Client: The target is a cyanobacterial heavy metal-responsive transcriptional regulator, possibly just one domain of it.

Target sequence: MKIGELSSKSQVPIKTIRYYEEIGLLPVPERTEGHFRLFPSETIERLLFIKRLQMLGLSLQEVKECLAVFDRGELPCAELRVKLERHIKATDLQIQELTALRQQLYDTLQNWDENPQPQANIICPNLQI

Starting nanobody: QVQLQESGGGLEQAGDSLRLSCAASGLFFSRYAMGWFRQAPGKEREFVAYIDSDGGITYYTNSVKGRFTISRDNAKNTVYLQMNSLKPEDTAVYYCARGKRGGYPVEPEDYDYWGQGTQVTVSS

Modelled complex:
């Protein structure tokens, strides 16, 4: 199919399809005598695969690596699993950091004095170390 | 909330070089792709350069290929645009932007946070 039909059926903008081709996320398509790109119908599923992995937080480089496995005639499942596990671990570390901050906020409010007394050279008596 | 602050703009002569920086605040900078856009007076904001979250893929609009280089330092939460061989046509306000998860690199609507911009002026 030509790029206009691919864009319409996949709901991916033509400019995005072109840059995906340039960065190697799509195979180089065959061209007509008029120099039009012809994309196989399988390209629709390939564009959906790219979107799904990006929605899970994978970089385009990581998606490209999975597609390279598929393009060699192999299932990318093992490669994808390794990347997903890496992203889960990174996400867990971020959750731990936010959880620690939340606990520090609670601890700072523990025993908060609602009637603080002014103290020399102290901006907020409740935030003393 | 993510805040983006561009810096390094200025007045340059054609053929000079300039390096823009974009400092990001907040968590998760290394999880997101980043882009540079520019807007000349009386024109729409246009895509300039893209870098994915780990820096593995970069992409440029045709008019800047070979002259501009986007890079990032995830330890410093910073994106850079090295602009070499400047032309008067590069005169614009330059914006850095953070890509949405699953967003398309060249589409401004696929970026959820924007800096205030830095002016680059190139005289002939």
């Amino acid at each position: 199919m030509k790029i206009g039909e691919l864009s319409s059926k996949s709901q991916v903008p033509i400019k995005t399809i072109r840059y995906y081709e340039e960065i190697g996320l799509l195979p180089v398509p065959e061209r007509t005598e008029g120099h039009f790109r012809l994309f196989p119908s399988e390209t629709i599923e390939r564009l959906l695969f790219i979107k799904r992995l990006q929605m899970l937080g994978l970089s385009l480089q990581e998606v490209k690596e999975c597609l390279a496995v598929f393009d060699r005639g192999e299932l990318p499942c093992a490669e994808l699993r390794v990347k997903l596990e890496r992203h889960i671990k990174a996400t867990d570390l971020q959750i731990q950091e936010l959880t620690a901050l939340r606990q520090q906020l609670y601890d700072t409010l523990q025993n908060w004095d609602e009637n603080p007394q002014p103290q020399a050279n102290i901006i907020c008596p409740n935030l003393q170390i | 909330q993510v805040q983006l602050q561009e810096s390094g703009g200025g007045l340059e002569q054609a053929g000079d070089s300039l390096r823009l920086s974009c400092a990001a605040s907040g968590l998760f900078f290394s999880r997101y792709a980043m882009g540079w856009f520019r807007q000349a007076p009386g024109k729409e904001r246009e895509f300039v350069a893209y870098i994915d979250s780990d820096g593995g893929i970069t992409y440029y609009t045709n008019s800047v290929k070979g002259r501009f280089t986007i890079s990032r330092d995830n330890a410093k939460n910073t994106v850079y645009l090295q602009m070499n061989s400047l032309k008067p046509e590069d005169t614009a306000v330059y914006y850095c932007a953070r890509g949405k998860r699953g967003g398309y690199p060249v589409e401004p609507e696929d970026y959820d946070y924007w800096g205030q911009g830095t002016q680059v002026t190139v005289s002939s």

How does this binder sit?

Consultant: All structures and binding effects here are model predictions, with no assay behind them. Numbering each chain sequentially, CDR1 lies against target Thr91, Gln94 and Leu98. CDR2 covers target Tyr19, Glu22, Ile23 and Ser59 through Gln61, while CDR3 reaches target Val12 through Tyr19 and Lys51 through Gly57.

Client: The first step combines I57L, R101H and G102Q. Binder Ile57 rests on target Ile23, Leu60 and Gln61, binder Arg101 on target Met55 and Gly57, and binder Gly102's backbone hydrogen-bonds to target Lys51. Is the result a worse binder?

Consultant: Yes, it is predicted to bind worse. No reliable pose emerges, so no single replacement can be blamed.

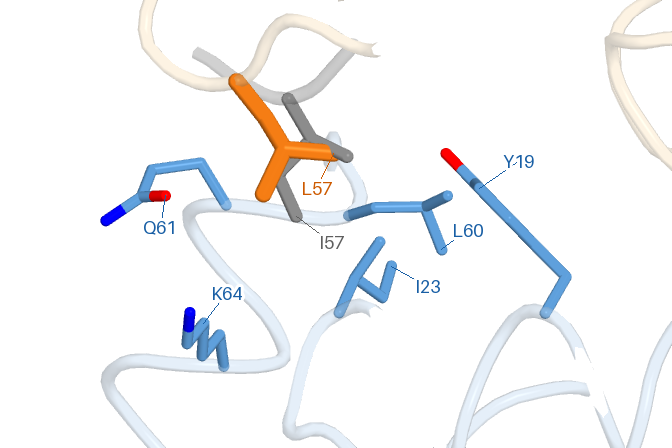
I57L near target Ile23, Leu60 and Gln61, with the old side chain gray, the new orange and target residues blue. In every panel, a dashed line is a polar contact in that particular model; the description keeps to bonds found in a majority of the models.

Client: Binder Tyr50 touches target Leu60, and binder Tyr104 touches target Val12, Pro13 and Thr16. With Y50F and Y104F, which way would binding move?

Consultant: Probably nowhere, so the starting design stays. Both rings keep their partners, and Phe50 adds target Tyr19. The hydroxyls appear dispensable.

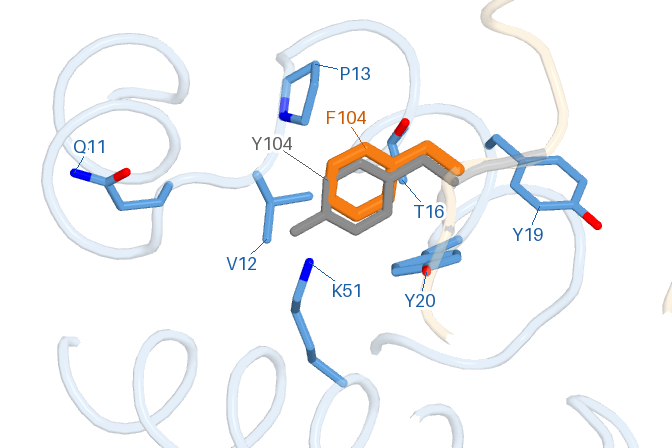
Y104F near target Val12, Pro13 and Thr16.

Client: Binder Arg31 hydrogen-bonds to target Thr91 and Gln94. Should R31L, with Y50P replacing the ring on target Leu60, improve things?

Consultant: No, expect a decline. Leu31 only grazes target Gln94, and Pro50 makes no lasting contact. Either loss could matter, and proline may distort its strand.

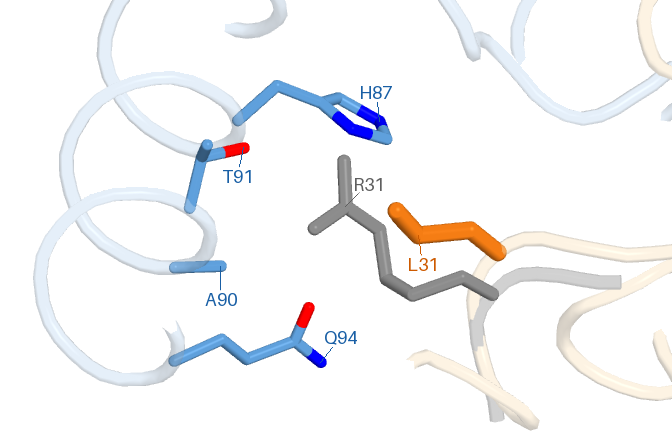
R31L near target Thr91 and Gln94.

Client: And R31N alone, at that same hydrogen-bonding position: stronger or weaker?

Consultant: Neither; predicted binding is about equal, and Arg31 stays. Asparagine retains the bond to target Gln94, suggesting the one to Thr91 is expendable.

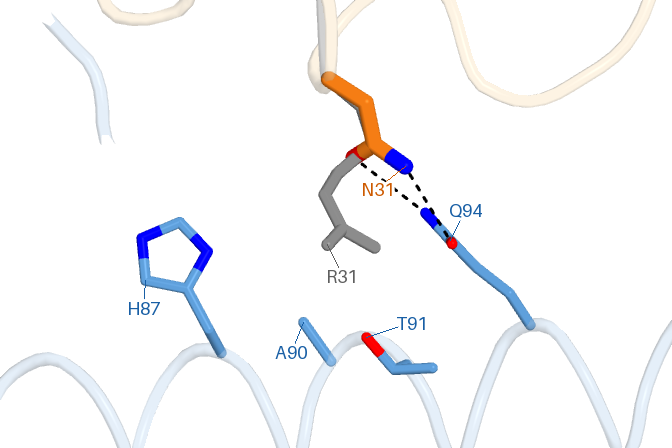
R31N near target Thr91 and Gln94.

Client: Binder Asp52 touches target Ser59 and bonds to Gln61's backbone, which binder Gly56 sits near. Is binding enhanced by D52A and G56T, plus Y104W at the ring by target Pro13?

Consultant: No, it is predicted to diminish, and the pose is uncertain. Alanine cannot make aspartate's hydrogen bond, though the two bulkier replacements could also contribute.

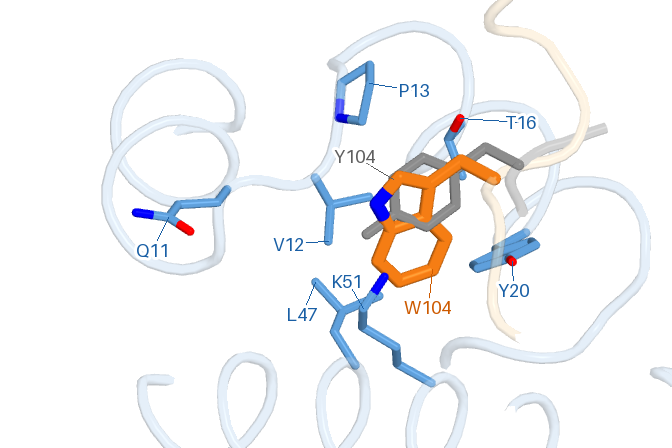
Y104W near target Val12, Pro13 and Thr16.

Client: Take D52V, R101N and Y104N, changing the binder's contacts with target Gln61, Met55 and Pro13, respectively. Does that bind worse?

Consultant: Yes, far worse in the prediction, with no dependable pose. Removing a hydrogen-bond acceptor and two large packing side chains together may be too much.

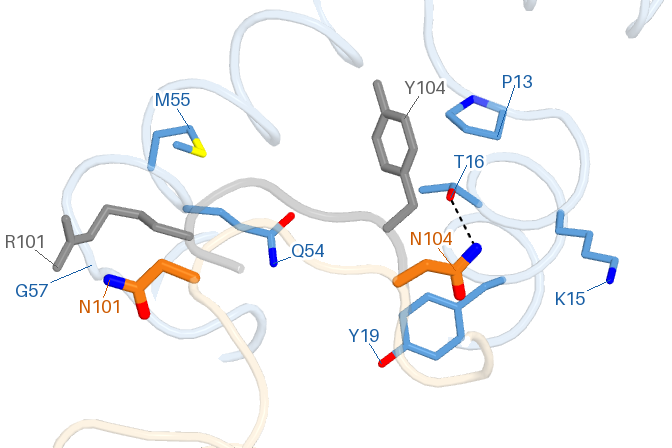
Y104N and R101N near target Pro13, Thr16 and Met55.

Client: Binder Gly103 just brushes target Gln54. Where would G103M take binding?

Consultant: Sharply downward, most likely, with no settled pose. I infer that CDR3 needs glycine's smallness or backbone freedom here.

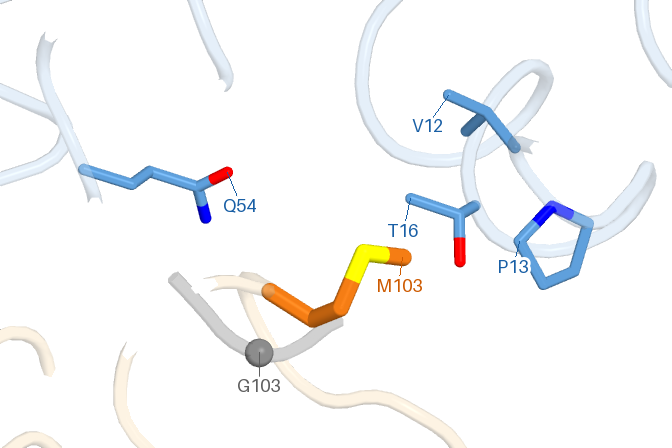
G103M near target Pro13, Thr16 and Gln54.

Client: Binder Tyr59 touches target Tyr19 and hydrogen-bonds to Glu22. Should we expect improvement from Y59I with R101H, at the contact with target Met55 and Gly57?

Consultant: Yes, a large predicted improvement, making this the best design so far. Ile59 trades target Glu22 for Ile23 while keeping Tyr19, and His101 keeps arginine's partners. Binder Phe47 now meets target Tyr19 as binder Pro105 leaves it. Isoleucine plausibly suits this hydrophobic patch, but the two replacements share the credit.

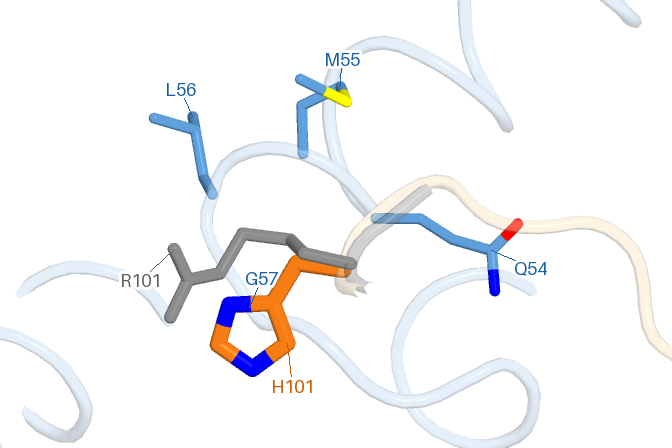
R101H near target Met55 and Gly57.

Client: Binder Gly99 has no regular target contact. Is that new design stronger or weaker with G99R?

Consultant: Stronger, by prediction, so Arg99 is carried forward. Its long side chain hydrogen-bonds to target Gln54, which probably explains the gain, although binder Phe28 loses touch with target Leu98.

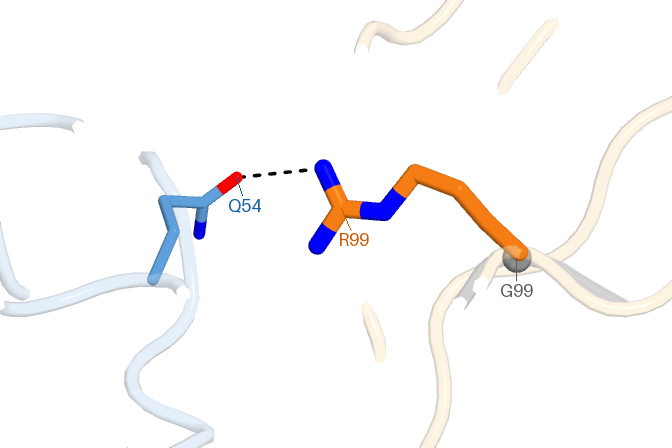
G99R near target Gln54.

Client: Binder Ser53 scarcely reaches target Ser59. Does S53P enhance binding?

Consultant: No, predicted binding is essentially unaltered, so serine stays. Proline settles against target Ser59, apparently adding little.

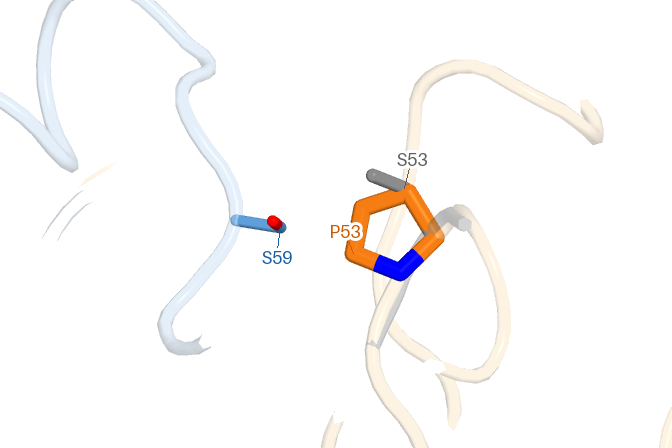
S53P near target Ser59.

Client: Binder Leu27 touches target Leu98, binder Val106 now touches target Tyr19, and binder Pro108 has no consistent partner. Do L27R, V106Q and P108E bind worse than the best design so far?

Consultant: No, they are predicted to bind better, and all are kept. Arg27 forms a salt bridge with target Glu97. Gln106 lies along target Lys15, Thr16 and Tyr19, hydrogen-bonding to Thr16, while Glu108 still lacks a partner. The new polar pairings are plausible causes, though neither is isolated.

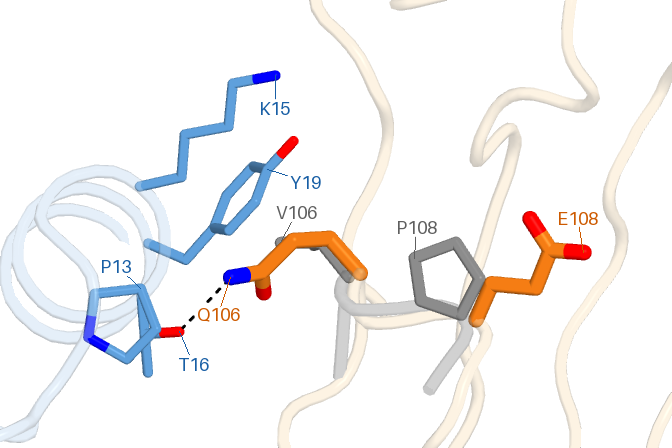
V106Q and P108E with target Lys15, Thr16 and Tyr19.

Client: Binder Phe28 rests on target Gln94, and binder Gly102's backbone now bonds to target Lys51 and Gln54. Which way do F28L and G102H move binding?

Consultant: Steeply downward, most likely, so both are dropped. Leu28 still touches target Gln94. His102 meets target Met55 but loses both backbone bonds, and binder Arg99 loses its bond too. That suggests histidine displaces the loop.

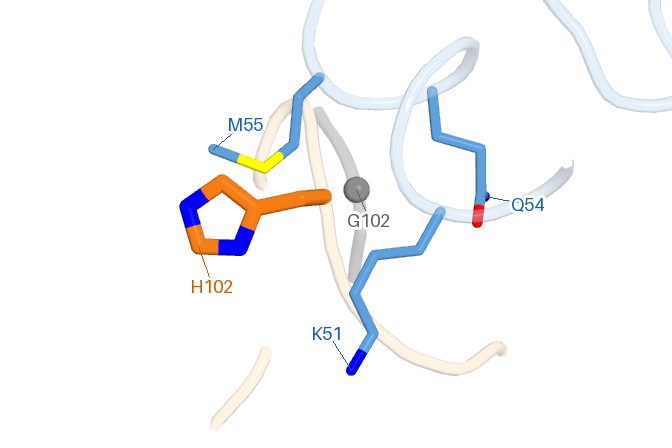
G102H near target Lys51, Gln54 and Met55.

Client: Binder Tyr50 touches target Leu60, binder Asp52 now bonds to the backbones of target Leu60 and Gln61, and binder Gly56 skims the latter. Should Y50T, D52S and G56R help?

Consultant: No, expect a large decline, with no trustworthy pose. The shorter side chains may fail to hold this target segment, or the arginine may interfere.

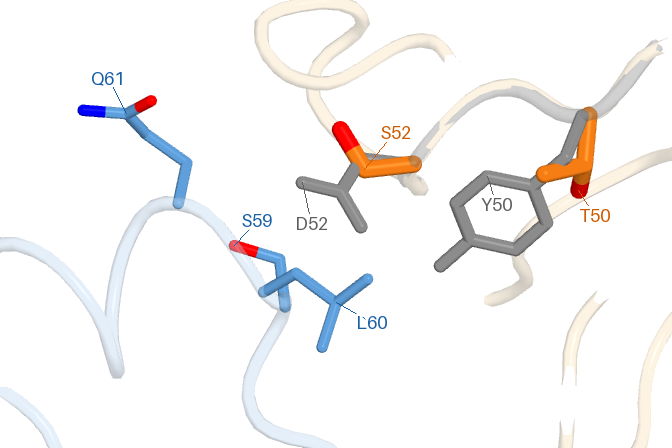
D52S and Y50T, overlaid on the earlier design's pose, near target Ser59, Leu60 and Gln61.

Client: Binder Tyr104 now covers target Val12, Pro13, Thr16 and Lys51. Is Y104D stronger or weaker?

Consultant: Much weaker, by prediction. Aspartate hydrogen-bonds to target Thr16 and still touches Pro13, but loses Val12 and Lys51. A small charged group seemingly cannot replace the ring's broad packing.

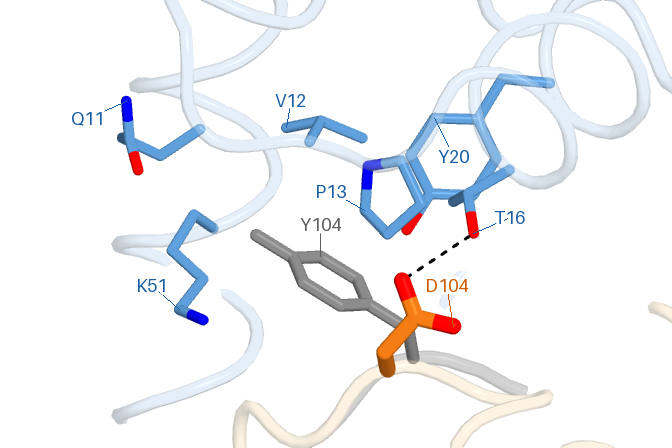
Y104D near target Val12, Pro13, Thr16 and Lys51.

Client: Is binding enhanced by F28Y, R99N and Y104L, changing the binder's contact with target Gln94, its bond to target Gln54 and that same ring?

Consultant: No, it is predicted to diminish. Tyr28 keeps its contact, but Asn99 falls short of the target and Leu104 retains only target Pro13. Both losses probably contribute.

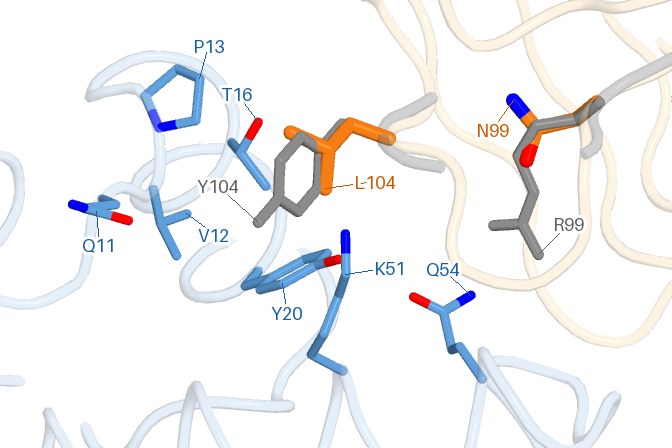
Y104L and R99N near target Pro13, Lys51 and Gln54.

Client: What about Y104L with D52E, lengthening the binder side chain that bonds to target Leu60 and Gln61? Worse than the best design so far?

Consultant: Yes, far worse in the model, and the pose is unresolved. Glutamate preserves the charge, so reach may matter, but losing the ring confounds that reading.

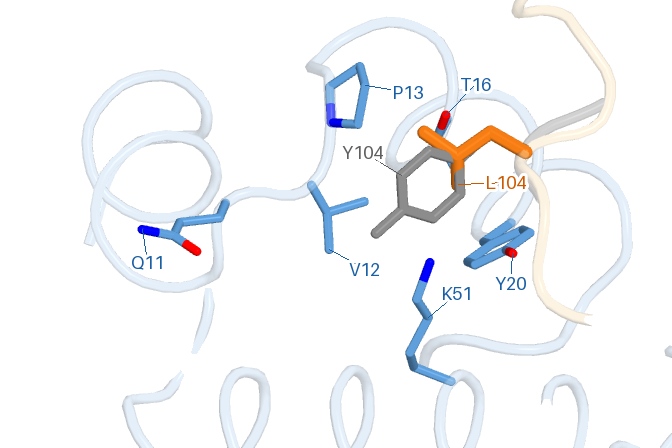
Y104L, overlaid on the earlier design's pose, near target Val12, Pro13 and Thr16.

Client: Binder Phe28 touches target Gln94, while binder Arg31 touches target Ala90 and bonds to Thr91 and Gln94. Where would F28V and R31S move binding?

Consultant: Probably nowhere, so neither is adopted. Val28 still touches target Gln94 and Ser31 still bonds to it, which seems sufficient.

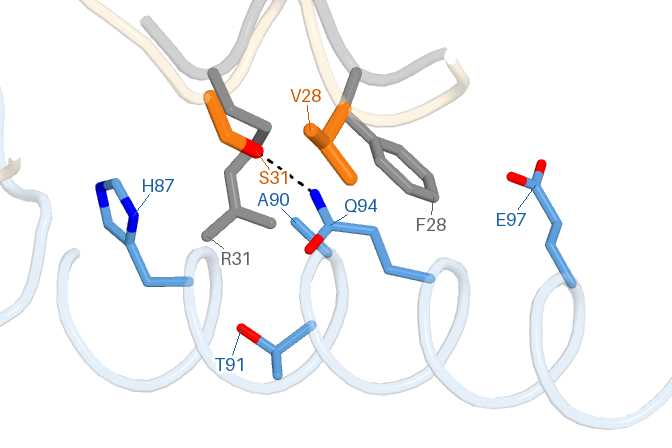
R31S and F28V near target Ala90, Thr91 and Gln94.

Client: Binder Ile57 sits on target Ile23, Leu60 and Gln61. Should I57Q bring an improvement?

Consultant: No, expect no meaningful change, and isoleucine stays. Glutamine keeps those partners and adds a hydrogen bond to target Gln61, perhaps offset by the cost of burying a polar group.

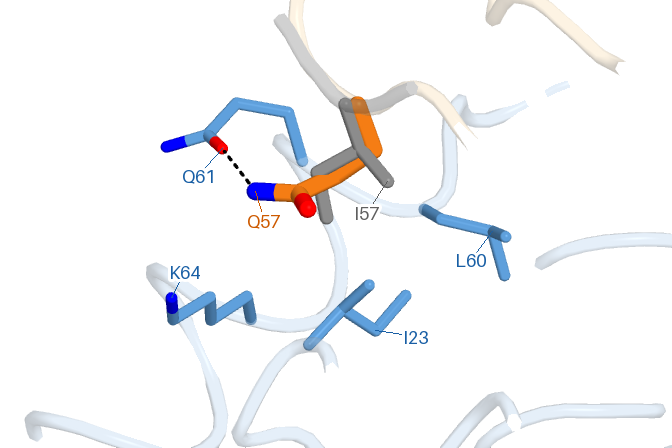
I57Q near target Ile23, Leu60 and Gln61.

Client: Which design is best overall?

Consultant: The one carrying L27R, Y59I, G99R, R101H, V106Q and P108E. It is predicted to bind far better than the start, with a confidently modelled interface.

Final sequence: QVQLQESGGGLEQAGDSLRLSCAASGRFFSRYAMGWFRQAPGKEREFVAYIDSDGGITIYTNSVKGRFTISRDNAKNTVYLQMNSLKPEDTAVYYCARRKHGGYPQEEEDYDYWGQGTQVTVSS

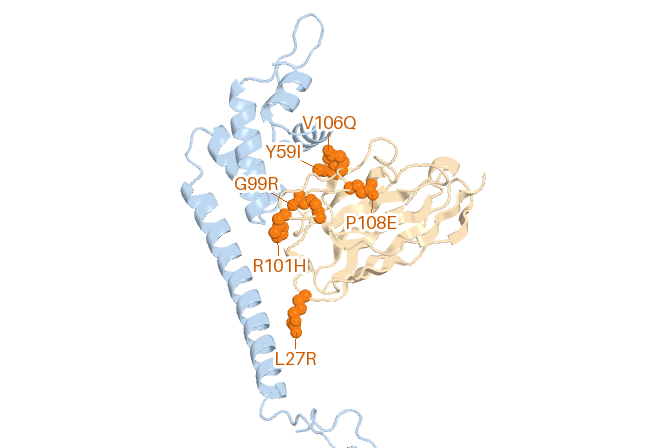
The final complex, with the target pale blue, the binder pale orange and side chains that differ from the start as orange spheres.

Client: What does this target want from a binder?

Consultant: The predictions favor hydrophobic packing on target Tyr19, Ile23 and Leu60, from binder Phe47, Tyr50, Ile57 and Ile59, though glutamine also serves at 57. They favor binder Asp52 against the target backbone at Leu60 and Gln61, although it was only ever replaced in combination.

In CDR3, they favor an aromatic ring at 104 over target Val12 and Pro13, glycines at 102 and 103, and Arg99 reaching target Gln54. Binder His101 on target Met55, Gln106 on target Thr16 and Arg27 by target Glu97 each arrived within a favorable combination. Binder positions 28 and 31 tolerate smaller residues that keep their hold on target Gln94.

The predictions argue against crowding the CDR3 glycines, giving up the rings at 50 and 104, or assuming that an extra hydrogen bond makes up for lost packing.